# Nanobody mutations against a cysteine-rich CPCC domain

An arginine in a loop near the C-terminus of this bacterial cysteine-rich CPCC domain-containing protein faced both the framework and CDR3 of a 123-residue nanobody. None of the binders here was made or assayed, so every structure and every effect on binding is a prediction.

Target sequence: MQQAICPCCRFPTLEKRGNDDICKVCKWQDDGQDDPHADEVWGGPNFDYSLTEARKNFKTYRIMFRESDREN

Starting nanobody: QVQLVESGGGLVQAGGSLRLSCAASGSISSNFEMGWYRQAPGKERELVAAINSLDIKDYADSVKGRFTISRDNAKNTVYLQMNSLKPEDTAVYYCNFDELDIIGGIYTLVDYWGKGTPVTVSS

Numbering runs sequentially along each chain and follows no antibody scheme. That arginine, target R62, lay near a helix carrying target F58 and K59, and loops nearer the N-terminus supplied the rest of the site. All mutations were in the binder, and each mutant was compared with the template, the best design up to that point.

## N31D/F32I/N96Y

Predicted affinity fell with N31D/F32I/N96Y. In the template, CDR1 residues N31 and F32 had rested on target P12 and grazed target F11, respectively, while N96 in CDR3 hydrogen-bonded to target R62. The mutant could not be placed reliably, so its contacts were unknown. A bulky tyrosine may have fitted poorly beside the arginine.

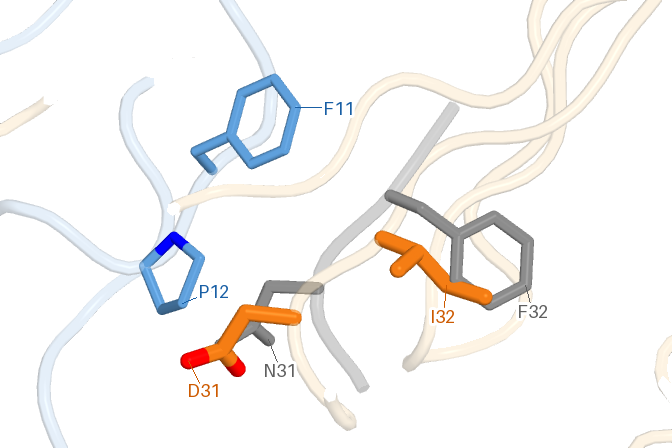
N31D and F32I by target F11 and P12, with old side chains in gray, new ones in orange and target residues in blue. Only one of the repeated predictions is pictured each time, with dashes for its possible hydrogen bonds; only those that persist from model to model count as bonds in the text.

## N31K/I56L/N96K

N31K/I56L/N96K lowered predicted affinity. K31 still lay against target P12, but L56 in CDR2 only brushed target R10, on which the isoleucine had packed. K96 replaced a hydrogen bond to target R62 with a nearby positive charge, and that arginine also lost its hydrogen bond from binder Y37 and its packing with binder D98. Repulsion was a plausible cause.

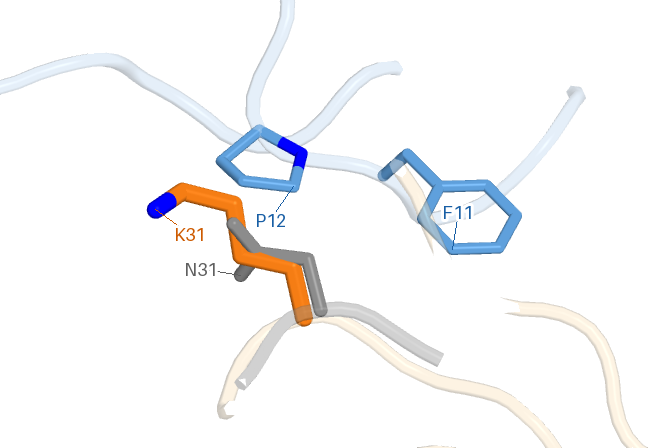
N31K beside target F11 and P12.

## N31L/F32L/Y107L

A large drop in predicted affinity followed N31L/F32L/Y107L. Y107 in CDR3 had hydrogen-bonded to target Q3 and packed against target T13 and K24. Leucine has neither the hydroxyl nor the broad ring for that role. With no dependable pose, however, its effect could not be separated from those of the CDR1 leucines.

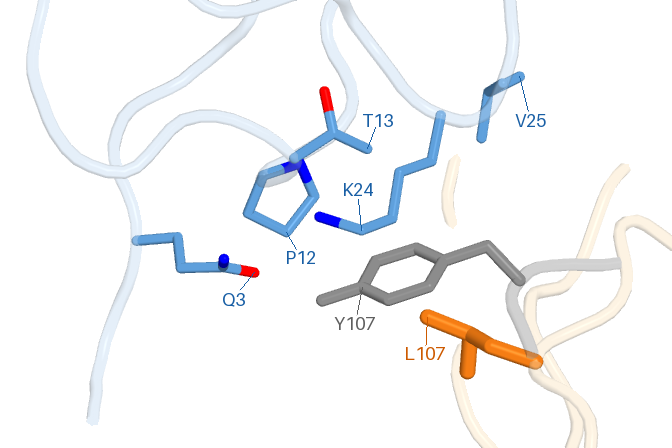
Y107L overlaid on the template's pose, with target Q3, P12, T13, K24 and V25.

## D58H/Y107K

For D58H/Y107K, predicted affinity fell sharply. D58 in CDR2 had formed salt bridges with target R10 and K59, which histidine, lacking a negative charge, could not replace. K107 swapped an aromatic ring for a positive charge at a position beside target K24. Either could have hurt, but the mutant's placement was too uncertain to tell.

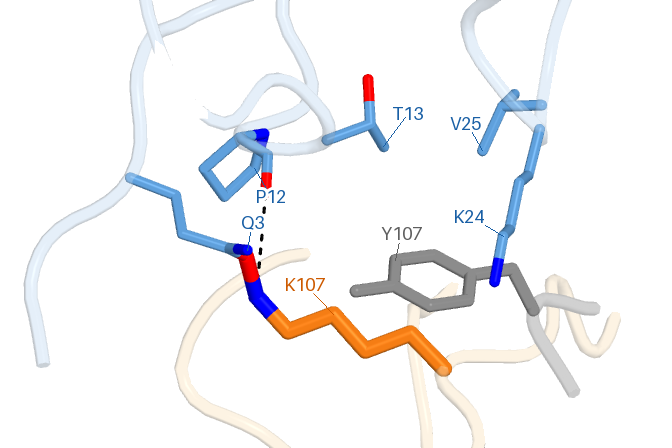
Y107K among target Q3, P12, T13, K24 and V25.

## K57I/V110T

Predicted affinity rose with K57I/V110T, which became the template. Neither position 57 in CDR2 nor position 110 in CDR3 had a lasting target contact before or after, though binder L100 gained packing on target V25. The benefit may have been indirect, through loop shape or the removal of a positive charge near a basic site.

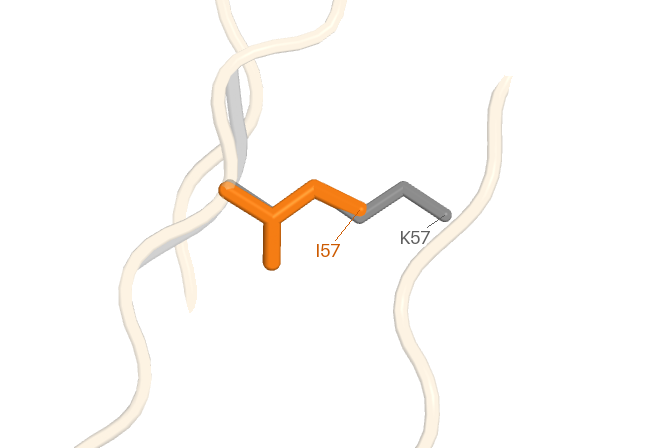
K57I, with no target residue near enough to draw.

## E33P/D98L/I102V

E33P/D98L/I102V left predicted affinity about level, and the template stayed. In CDR1, P33 exchanged a salt bridge with target K59 for packing on target F11. In CDR3, L98 gave up the salt bridge to target R62 but packed against target F11, F58 and R62, while binder D111 took over the charge pairing. V102 lost a faint touch on target P12, and binder N31 also came off that proline. Gains and losses may have cancelled.

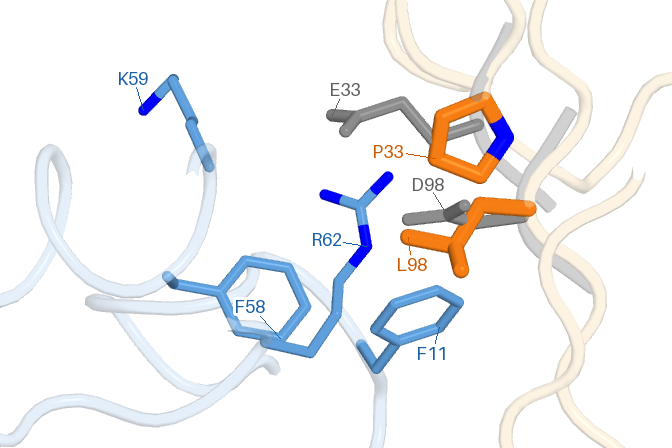
D98L and E33P with target F11, F58, K59 and R62.

## F32L/D58F

The F32L/D58F mutant had much lower predicted affinity. Binder F32 had only skimmed target F11, whereas D58 had paired with target R10 and K59. No trustworthy pose emerged, but an uncharged ring in place of that carboxylate seemed the likelier problem.

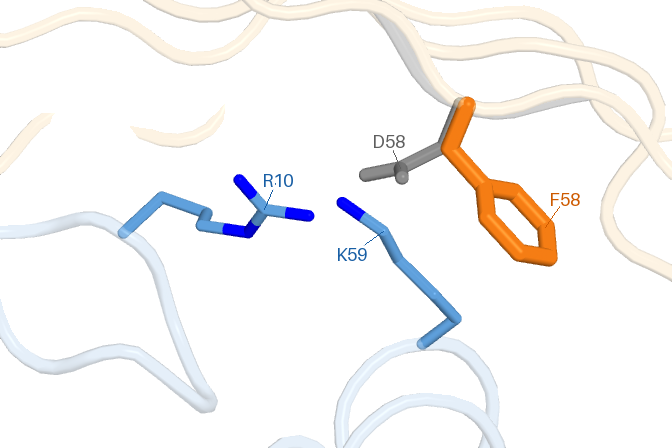
D58F superimposed on the template's pose, with target R10 and K59.

## N31I/E33I/I56S

Predicted affinity fell steeply on introducing N31I/E33I/I56S. I31 packed on target F11 and P12, and I33 on target R10 and F11, but the salt bridge from position 33 to target K59 was gone. The small S56 no longer covered target R10.

The framework contacts shifted too. Binder Y37 traded its hydrogen bonds to the target K59 backbone and R62 for a different one to K59, and binder L47 left that lysine. New hydrophobic contacts and a new salt bridge from binder E44 to target K56 apparently did not compensate.

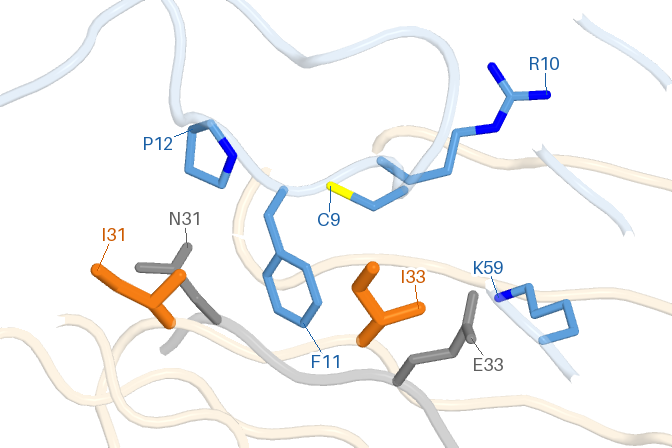
E33I and N31I near target C9, R10, F11, P12 and K59.

## I102L/L109I

I102L/L109I, a pair of isomer swaps in CDR3, cut predicted affinity heavily. Position 102 lost only a marginal contact with target P12. L109 had nestled among target F11, V25, F58 and R62, whereas I109 reached just V25 and F58. Isoleucine branches closer to the backbone, so its shape probably suited this hollow less well.

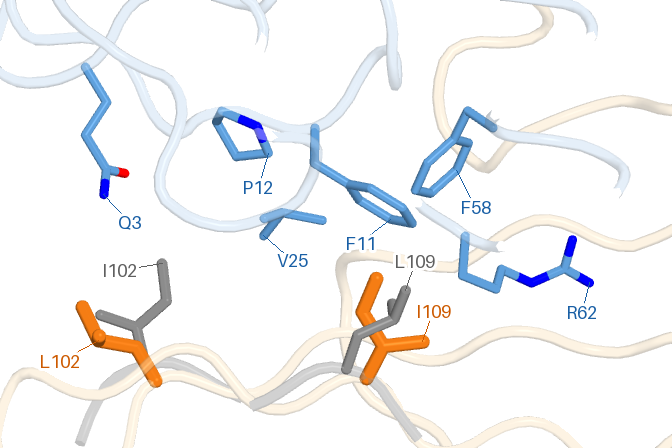
L109I and I102L with target Q3, F11, P12, V25, F58 and R62.

## F32Y/D98L/T108V

With F32Y/D98L/T108V, predicted affinity rose, and the mutant was carried forward. Y32 grazed target F11 as the phenylalanine had, and position 108 in CDR3 still had no stable contact. L98 again packed on target F11, F58 and R62, with binder D111 supplying the salt bridge to the arginine. Leucine plausibly suited the aromatic surface better than aspartate. This time binder E33 was retained, which might explain the difference from E33P/D98L/I102V, although D98L was never tried alone.

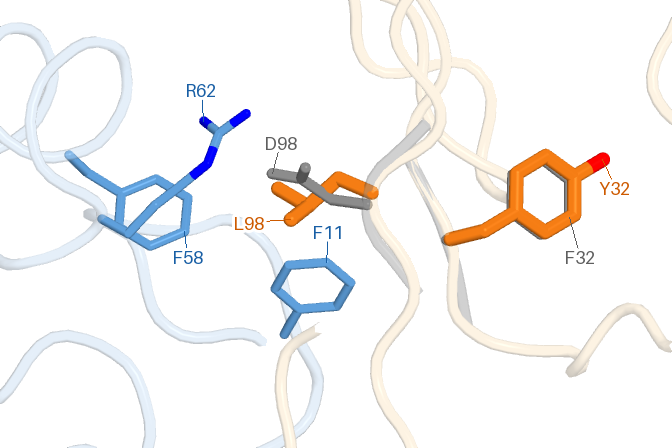
D98L and F32Y beside target F11, F58 and R62.

## Y32H/D58E/N96A

Y32H/D58E/N96A brought predicted affinity down. H32 kept the light touch on target F11, and E58 preserved the salt bridges to target R10 and K59. A96 could not hydrogen-bond to target R62, which was the clearest loss, though the longer acid at 58 may also have carried a cost.

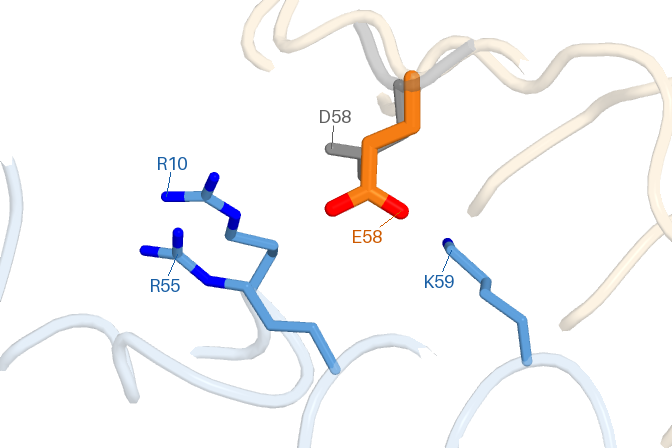
D58E with target R10, R55 and K59.

## D58T/Y107D

Predicted affinity declined with D58T/Y107D. The neutral T58 still packed on target K59 but formed no salt bridge with it or with target R10. D107 kept contact with target V25 while losing the tyrosine's hydrogen bond to target Q3 and its packing on target T13 and K24. Both losses probably contributed.

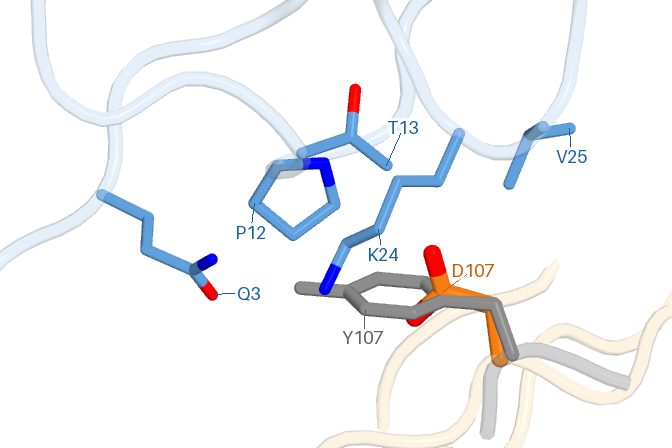
Y107D by target Q3, P12, T13, K24 and V25.

## D58R/D111E

D58R/D111E produced a large fall in predicted affinity. E111 in CDR3 maintained the salt bridge to target R62. R58 still packed on target K59, but put a positive charge next to both that lysine and target R10. Turning attraction into repulsion was the most likely explanation.

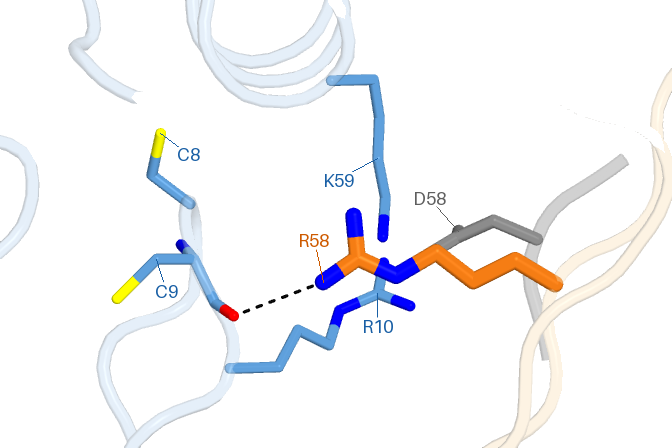
D58R near target C8, C9, R10 and K59.

## I56S/L98D/I103V

Predicted affinity was far lower for I56S/L98D/I103V. S56 hydrogen-bonded to target R10 instead of packing on it. D98 regained its salt bridge to target R62 but lacked the leucine's contacts with target F11 and F58, and position 103 in CDR3 remained without a steady partner. Binder D58 also lost its hold on target K59, and binder N31 left target F11. The new polar contacts seemed a poor trade.

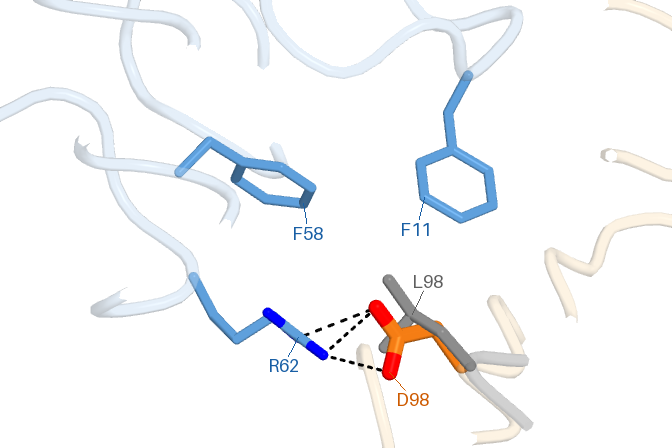
L98D facing target F11, F58 and R62.

## Y32E/I56Y/N96Q

Y32E/I56Y/N96Q sent predicted affinity down sharply. E32 packed on target F11, bringing a charge to a nonpolar ring. Y56 still packed on target R10, but binder D58 lost its salt bridge to that arginine, perhaps because of the added bulk. Q96, one methylene longer than asparagine, made only glancing contact with target R62 in place of the hydrogen bond.

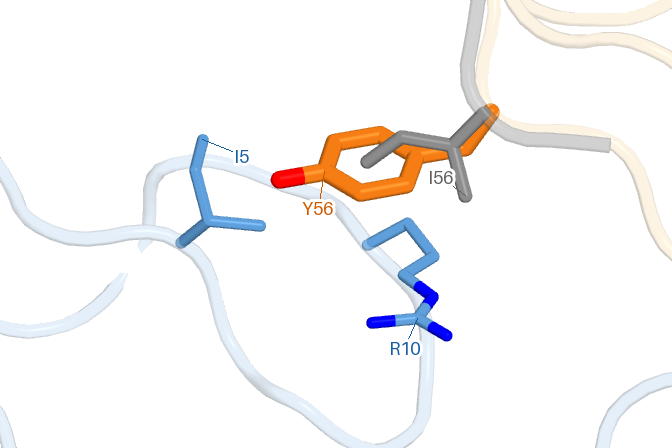
I56Y with target I5 and R10.

## E99N/I102V/I106E

Predicted affinity rose with E99N/I102V/I106E, making it the new template. None of these CDR3 positions held a persistent target contact before or after. Elsewhere, binder I56 gained packing on target I5, while binder L109 lost target F11. The contacts did not explain the improvement.

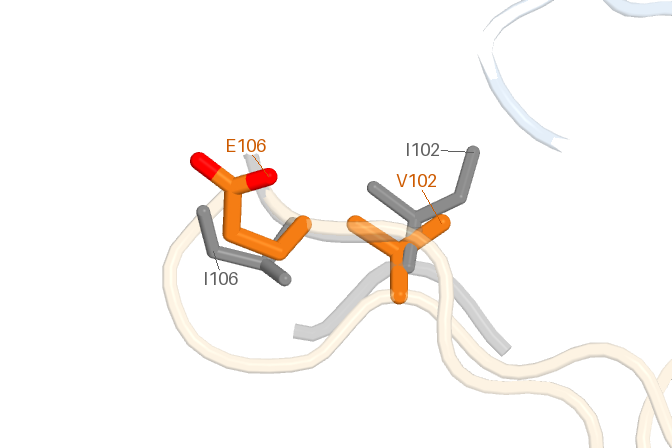
I102V and I106E, with no target residue within drawing range.

## F32Y/K57I/D98L/E99N/I102V/I106E/T108V/V110T

The best design combined these mutations. It had a confidently modelled interface and far higher predicted affinity than the starting nanobody.

Final sequence: QVQLVESGGGLVQAGGSLRLSCAASGSISSNYEMGWYRQAPGKERELVAAINSLDIIDYADSVKGRFTISRDNAKNTVYLQMNSLKPEDTAVYYCNFLNLDVIGGEYVLTDYWGKGTPVTVSS

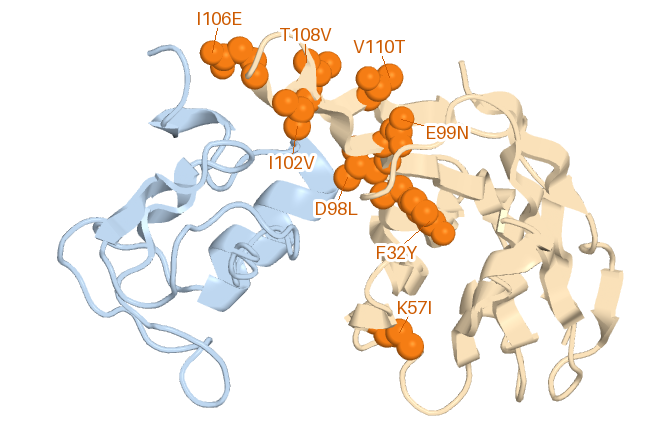
The final complex, with the target in pale blue, the binder in pale orange and side chains changed from the start as orange spheres.

## What the predictions favored

Because mutations always came in groups, the preferences at single positions were inferences.

The target's basic residues favored acidic and polar partners. Binder D58 paired with target R10 and K59, binder E33 with target K59, and binder D111 with target R62. Short, neutral N96 hydrogen-bonded to target R62, and every mutant that replaced either D58 or N96 lost predicted affinity. In the framework, Y37 hydrogen-bonded to target R62 and the backbone of target K59, while L47 packed on that lysine.

The surface formed by target F11, V25 and F58 favored leucines at binder positions 98, 100 and 109. Binder I56 covered target I5 and R10, and Y107 offered a ring to target T13, K24 and V25 along with a hydrogen bond to target Q3.

The predictions argued against positive charge at binder 58 or 96, loss of the acid at 58, loss of the tyrosine at 107, serine or tyrosine at 56, and isoleucine at 109. They favored keeping this core intact while varying the CDR positions around it, where some mutants improved without any direct contact from the changed residues.